# Substitutions in a minibinder against a RimI-like acetylase

The target was the ribosomal protein S18 acetylase RimI-like enzyme from Paenibacillaceae.

Target sequence: MIIPLSLEDTGVVEQIWSLQHTAYRLEALAVGLTEYPPLPETFDSIRNSDELFYGQLSDDGELIGAIATVTEPVNGELEITRLMVHSDHLRQGIGTALVQYVLDSHAHITKFVVTAGISNTPAVALYKRHGFVPCEVVSYVAGTQLTLFRLNR

Starting binder sequence: MKKKLKRVRVRYIFIADPKKNPDLVVLLFSFSQVIEVPEDTPLEPEVEERDFGGHKFTLISIKKELN

Modelled complex:
């Protein structure tokens, strides 16, 4: 069951923090890193975020997946800013359901964007399945590239 | 003088650079948060390099001012 998450709920903030750190650790381990920098994310930085969070809870009330969005007020474009799935729940369609929930619950939004690394093959495949297309490659550092994906409907 | 603050969204990007770590596939992890900073804070991207566990990491911070 996917629901909007309230950042005023301390337990929700703590679960978002935990889920993000678990996802980060999984990505680092998947590329062979046993040591990696700590994230600067805190409970306060999540609580003070301008993002809207939506989450899938397990039957026990554990947050097992989350998606975060912002909508630019000027152009009405919605950006997906985070997509996190708990490592124990991978390959259960949670990421697909979260993206679909955002698309279905924002009927007035016609422009969606997300940024993904080119090497994040599961995320790229997921966004392409929902109709996102690559439209821009951005390089902030030589040899490192991010791909901006857009969905216009 | 007076502390006048503005709200910015900062996107943090952590990258294990394969050019400097030839035995790795690229790691790229990003997230965003909103912080308040002094009005005169530069909004140019910041790039920092760190050594961690025998690997070189790049931290990129990209700021966008909010209304």
């Amino acid at each position: 069951m996917i629901i909007p998450l309230s950042l005023e709920d301390t337990g929700v903030v703590e679960q978002i923090w935990s889920l993000q750190h678990t996802a980060y650790r999984l990505e680092a381990l998947a590329v062979g890193l046993t040591e990696y920098p700590p994230l600067p994310e805190t409970f306060d930085s999540i609580r003070n975020s301008d993002e809207l969070f939506y989450g899938q809870l397990s039957d026990d009330g554990e947050l097992i997946g989350a998606i975060a969005t912002v909508t630019e007020p000027v152009n009405g474009e919605l950006e997906i800013t985070r997509l996190m799935v708990h490592s124990d729940h991978l390959r259960q369609g949670i990421g697909t359901a979260l993206v679909q929930y955002v698309l279905d619950s924002h009927a007035h939004i016609t422009k969606f964007v997300v940024t993904a690394g080119i090497s994040n093959t599961p995320a790229v495949a997921l966004y392409k399945r929902h109709g996102f297309v690559p439209c821009e490659v951005v390089s902030y550092v030589a040899g490192t590239q991010l791909t901006l994906f857009r969905l216009n409907r | 003088m007076k502390k006048k603050l503005k709200r910015v969204r900062v996107r943090y990007i952590f990258i294990a650079d394969p050019k400097k770590n030839p035995d790795l596939v690229v790691l790229l992890f990003s997230f965003s948060q909103v912080i308040e900073v002094p009005e005169d804070t530069p909004l140019e991207p910041e790039v920092e390099e760190r050594d961690f566990g025998g690997h070189k990491f790049t931290l990129i911070s990209i700021k966008k001012e909010l209304n």

All structures and binding effects were computed rather than measured, and may be mistaken.

## Step 1. R9->W

With R9->W, the binder was expected to bind less tightly. In binder strand 1, R9 had formed salt bridges with target D50 and E72 and rested against V70. The tryptophan variant could not be placed on the target with confidence. This acidic patch probably favored a flexible positive side chain over a bulky neutral ring. The starting design remained the current lead.

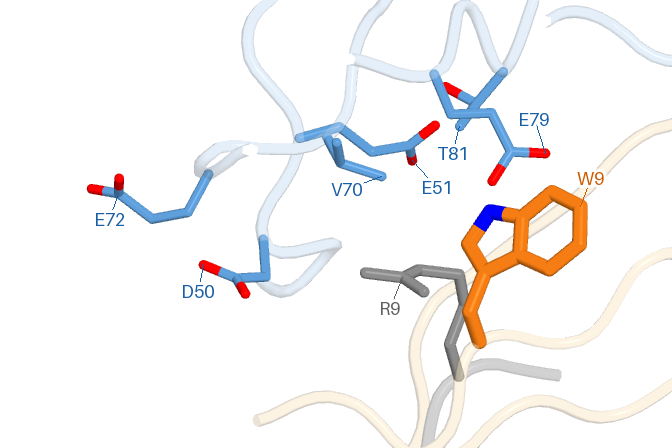
R9->W near target D50, V70 and E72, with the old side chain gray, the new one orange and target residues blue. In every panel, a dashed line is a polar contact in that particular model; some don't hold up in repeat predictions, and the text doesn't count them.

## Step 2. F14->Y, F29->M and G53->S

The model indicated that F14->Y, F29->M and G53->S together left the interface about as strong. In strand 1, Y14 kept target P37 but exchanged Y24 and L39 for P40. In strand 2, M29 retained target Y24 and L39 while losing Q20 and E27. Loop residue S53 hydrogen-bonded to target E35, as the glycine backbone had. None of these substitutions was carried forward.

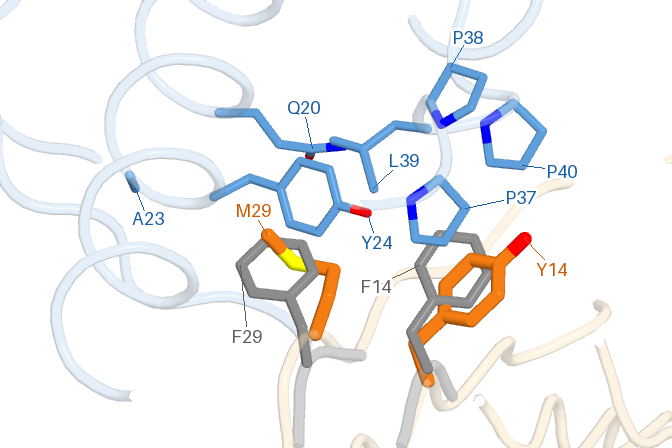
F29->M and F14->Y with target Q20, Y24, P37, L39 and P40.

## Step 3. F29->N and H55->V

The predicted outcome of F29->N with H55->V was a loss of target engagement. Binder F29 had contacted target Q20, Y24, E27 and L39, and H55 in strand 4 had lain against target L33. No reliable binding geometry emerged for the variant. A polar amide may have suited the partly hydrophobic site poorly, but either substitution could have been responsible, and both were dropped.

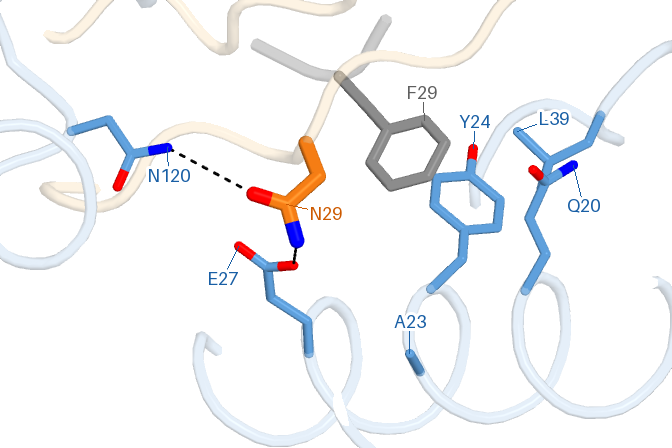
F29->N with target Q20, Y24, E27 and L39.

## Step 4. D17->Q and F29->G

The computed verdict on D17->Q with F29->G was improved binding. In strand 1, D17 had lacked a stable partner, whereas the longer, neutral Q17 hydrogen-bonded to the backbone of target G143. G29 gave up all the ring's contacts. Nearby, binder S30 gained a hydrogen bond to the target T81 backbone and binder S32 lost one to target R82, suggesting that strand 2 had resettled. Neither substitution could be credited alone, and the pair entered the current lead.

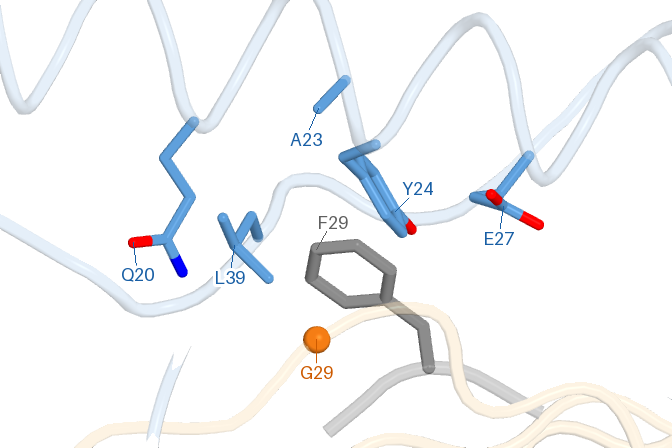
F29->G with target Q20, A23, Y24, E27 and L39.

## Step 5. T58->F

According to the structural model, T58->F left binding essentially unaffected. In strand 4, T58 had only grazed target V141 and T144. Phenylalanine packed against V141, while elsewhere binder R9 lost target V70 and several other contacts formed. The extra hydrophobic surface beside this target loop apparently brought no net benefit, and threonine was retained.

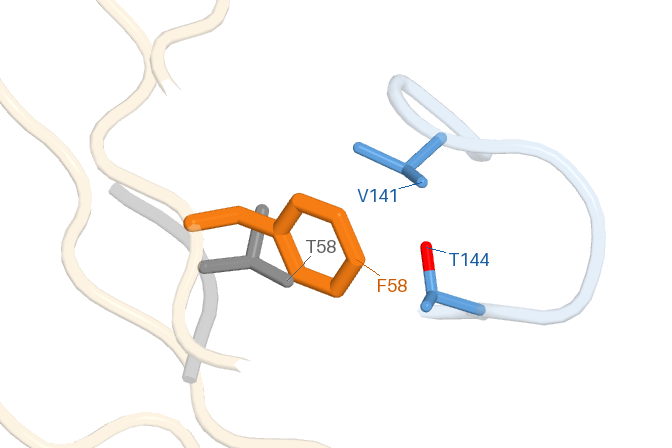
T58->F with target V141 and T144.

## Step 6. L59->K

L59->K was evaluated, and the variant was predicted to bind more weakly than the current lead. L59, in strand 4, had lightly touched target P40. Lysine found no lasting partner, and binder F14 lost target P37. Leucine may have supported the neighboring hydrophobic packing in a way that a charged residue could not, and it was kept.

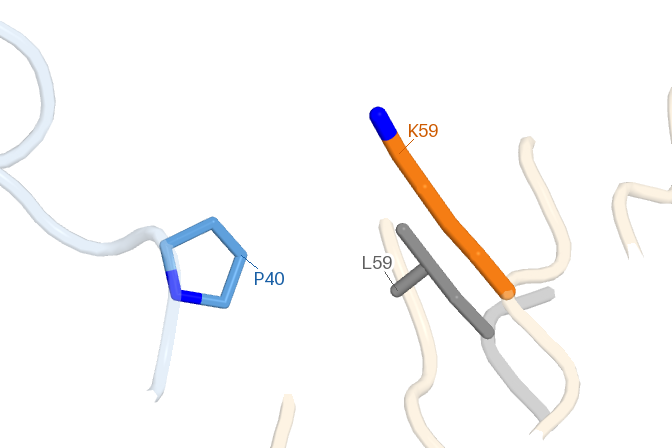
L59->K with target P40.

## Step 7. F31->D

With F31->D, the binder was expected to hold the target less tightly. The strand 2 ring had lain against target L39, P40, E41 and R82. Aspartate instead formed a hydrogen bond to target S45 and a salt bridge with R82, and binder F14 lost target Y24. The new polar bonds probably did not repay the cost of burying a carboxylate near target E41. The substitution was discarded.

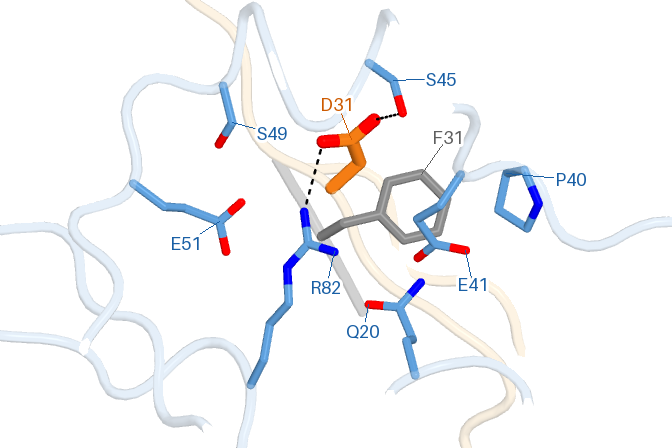
F31->D with target P40, E41, S45 and R82.

## Step 8. P18->D

The model indicated that P18->D weakened the interface. P18, in strand 1, had only brushed target V31, and aspartate made no persistent contact. Binder I15 gained target T144, while binder L27 lost target L146. These small changes did not clearly explain the result, although proline's backbone rigidity may have mattered. The current lead was unchanged.

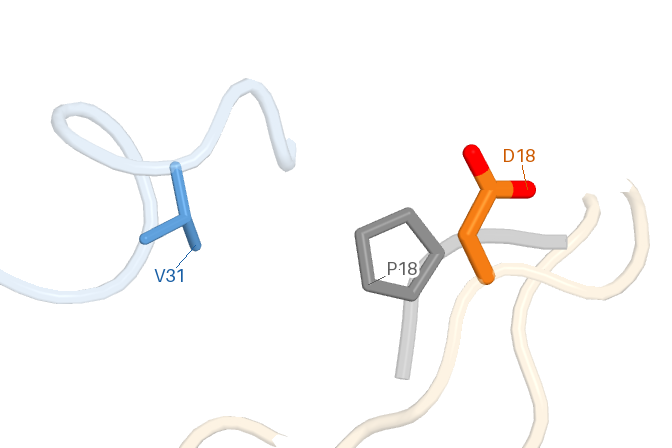
P18->D with target V31.

## Step 9. I62->W

The predicted outcome of I62->W was no appreciable change in target engagement. Both side chains packed from strand 4 against target Y140, so the larger ring reached no additional partner. Shifts elsewhere may have cancelled out: binder I13 gained target Y140, for example, while binder Q17 lost its bond to target G143. Isoleucine was retained.

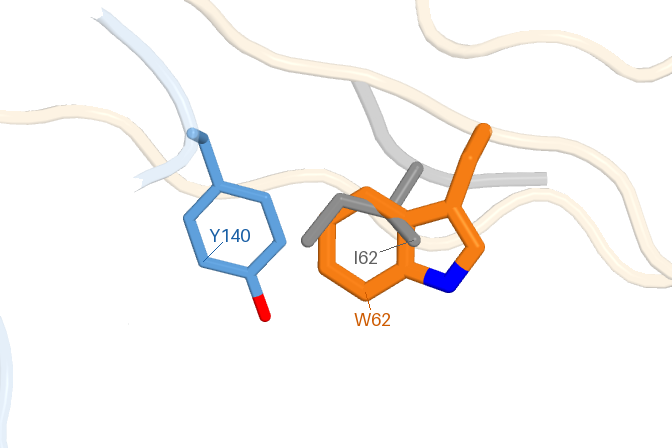
I62->W with target Y140.

## Step 10. G29->A

The computed verdict on G29->A was stronger binding. Glycine had made no stable contact, whereas the alanine methyl group reached target L39. Binder P18 also gained target L33 and binder L27 gained target T115, although the bond from binder Q17 to target G143 was lost. Alanine plausibly filled a small space and steadied strand 2 without crowding it. This variant became the current lead.

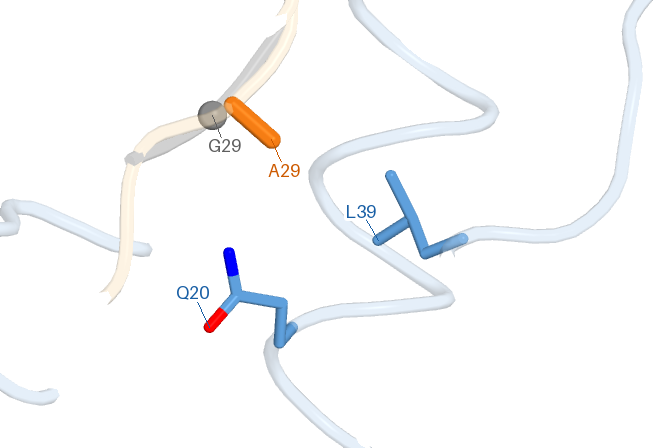
G29->A with target Q20 and L39.

## Step 11. P18->N

According to the structural model, P18->N decreased binding. Proline had by now been resting on target L33, and asparagine did not replace that contact. Recovery of the bond between binder Q17 and target G143 was not enough to compensate. Because a neutral replacement fared poorly, as the acidic one had, loss of proline's shape or rigidity seemed a likelier cause than charge. P18 was kept.

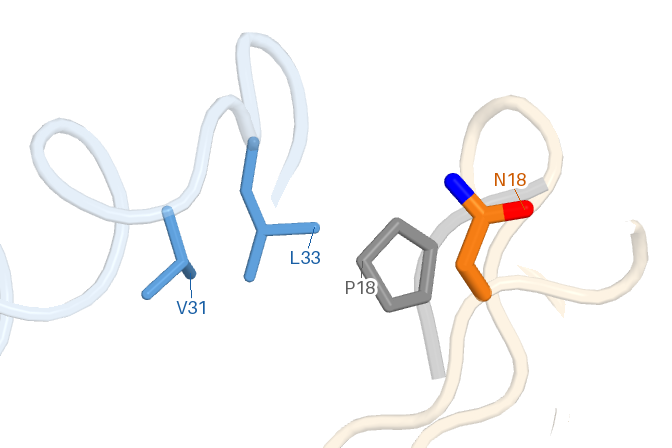
P18->N with target V31 and L33.

## Step 12. F57->I

F57->I was evaluated, and the variant was predicted to bind more strongly than the current lead. Both strand 4 side chains contacted target L33, Y36 and P37, so their partners alone did not explain the gain. Among other shifts, binder F14 gained target P40 and binder Q17 regained the target G143 backbone. The smaller, β-branched isoleucine, well suited to a strand, may have let the sheet sit better against the target. It was carried forward.

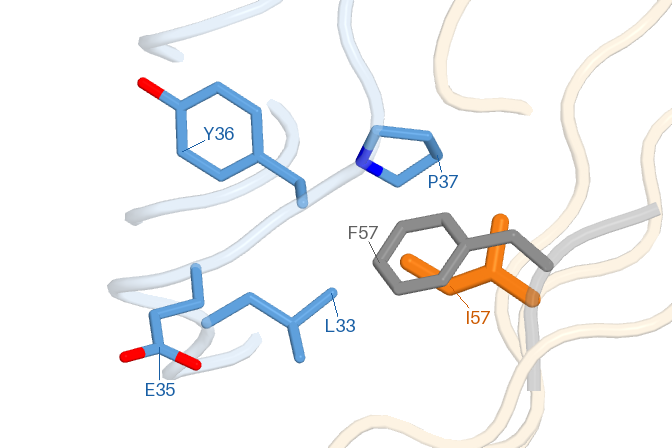
F57->I with target L33, Y36 and P37.

## Step 13. A29->L

With A29->L, the binder was expected to bind less tightly. Alanine had contacted target Y24 and L39; leucine kept L39 but exchanged Y24 for Q20 and P40. Binder F14 also lost target Y24, and binder V25 lost its main-chain hydrogen bonds with target I118 and S119. The added bulk may have displaced strand 2 and the preceding loop. Alanine was retained.

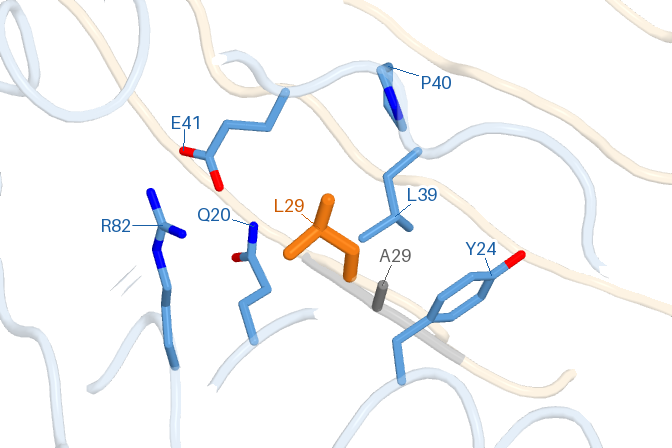
A29->L with target Q20, Y24, L39 and P40.

## Step 14. L27->F and R50->K

The model indicated that L27->F with R50->K weakened the interface. In strand 2, L27 had touched target L146 and hydrogen-bonded through its backbone to N120. F27 lost both interactions and lay against target T115 and A116. Binder position 50, in strand 3, had no regular partner in either form. The ring was therefore the likelier cause, although it was not tested alone. Neither substitution was kept.

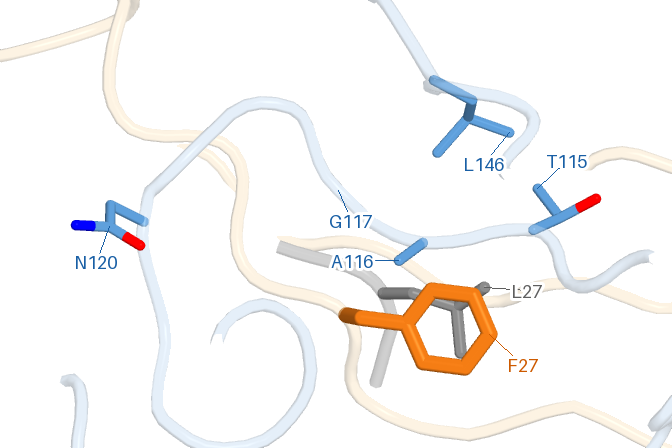
L27->F with target T115, A116, N120 and L146.

## Step 15. I60->L

The predicted outcome of I60->L was essentially unchanged engagement. Either isomer packed from strand 4 against target Y140, suggesting that this hydrophobic contact tolerated different branching. Binder I15 and Q17 gained interactions with target T144 without evident benefit, and the current lead stood.

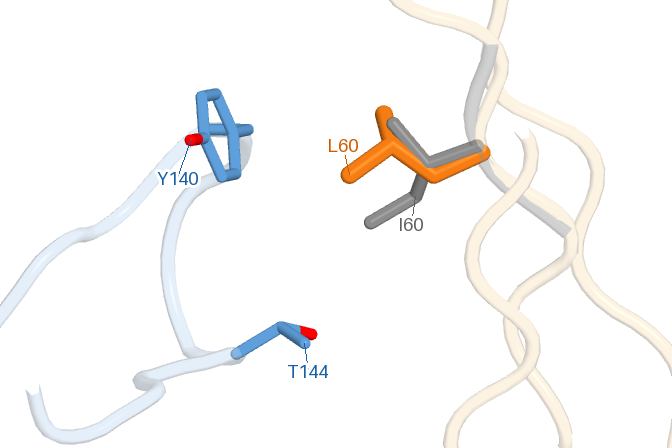
I60->L with target Y140 and T144.

## Step 16. I13->F and F31->G

The computed verdict on I13->F with F31->G was roughly unchanged binding. In strand 1, position 13 moved from target Y140 to T115 and L146. G31 surrendered the ring's packing against target P40, E41 and R82 and only skimmed the surface, while binder Y12 gained hydrogen bonds to target Q20 and E41. Gains may have offset losses, but the effects were not separated. The pair was not adopted.

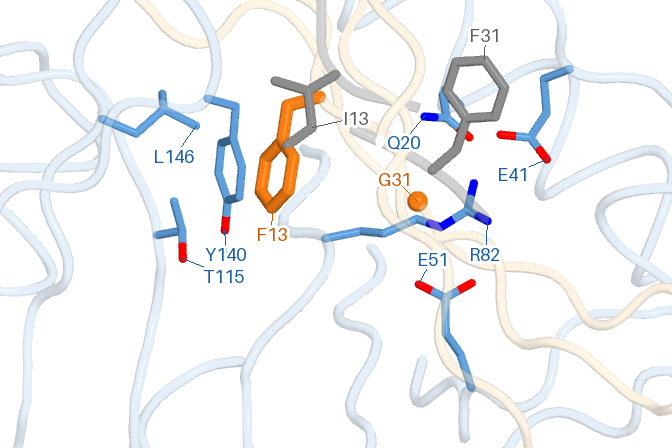
F31->G and I13->F with target E41, R82, T115, Y140 and L146.

## Step 17. I13->F, V34->A and R50->S

According to the structural model, I13->F, V34->A and R50->S together increased binding. F13 again exchanged target Y140 for T115 and L146, this time with binder F31 present. In strand 2, A34 kept target D50 but lost a main-chain hydrogen bond with N48. Binder S50, like the arginine before it, had no consistent partner.

Binder R9 also gained a hydrogen bond to the target T71 backbone, and binder R11 gained packing against target E79 and T81. The aromatic ring may have seated strand 1 better on the target's sheet, but no single contribution was isolated. All three substitutions were kept.

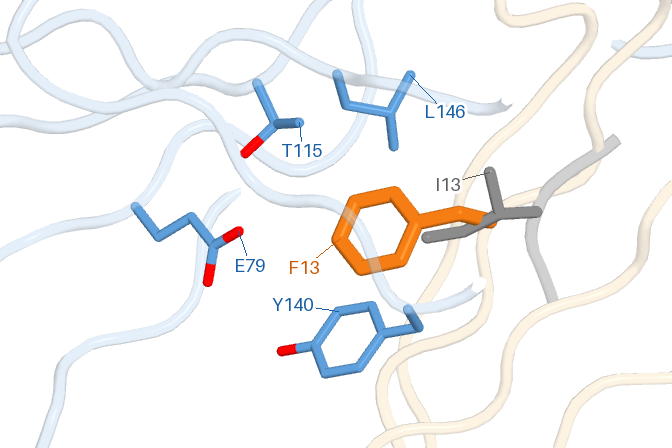
I13->F with target E79, T115, Y140 and L146.

## Final design and target preferences

The step 17 variant ranked best overall, with a confidently modelled interface and far better predicted binding than the start. It carried I13->F, D17->Q, F29->A, V34->A, R50->S and F57->I.

Final binder sequence: MKKKLKRVRVRYFFIAQPKKNPDLVVLLASFSQAIEVPEDTPLEPEVEESDFGGHKITLISIKKELN

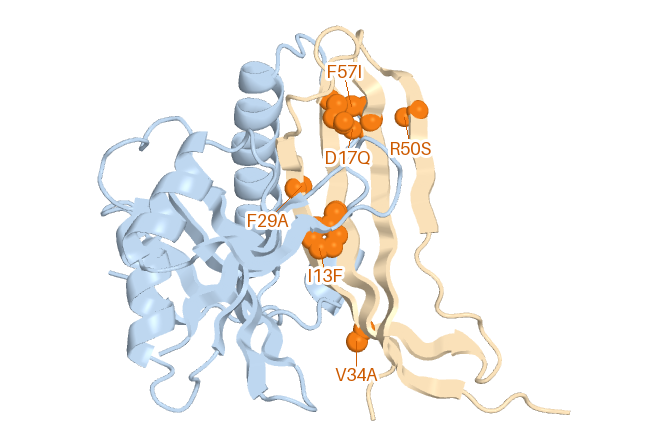
The final complex, with the target pale blue, the binder pale orange and side chains that differ from the start as orange spheres.

The predictions favored a sheet that presented positive side chains to the target's acidic residues. Binder R9, R11 and K64 paired with target D50, E79 and E72, respectively, although only R9 was varied. Polar anchoring also came from binder Q17 at target G143 and T144, and from the backbone of binder V25 and L27 at target S119 and N120.

Hydrophobic side chains carried much of the remaining modelled interface. Binder F14, F31, F52, I57 and L59 covered the target loop from E35 to E41, with isoleucine preferred to phenylalanine at position 57. Binder F13 and I15 met target L146, and binder I60 and I62 met target Y140. At position 29, alanine outperformed both glycine and leucine. It had no firm contact in the final complex, so its value may have lain in letting the strand fit.

The predictions disfavored tryptophan at binder position 9, aspartate or asparagine in place of P18, a negative charge at 31, a positive charge at 59 and, less certainly, an aromatic ring at 27. Extra bulk at 58 or 62 brought no computed benefit. Overall, they favored side chains sized to preserve neighboring packing and backbone hydrogen bonds.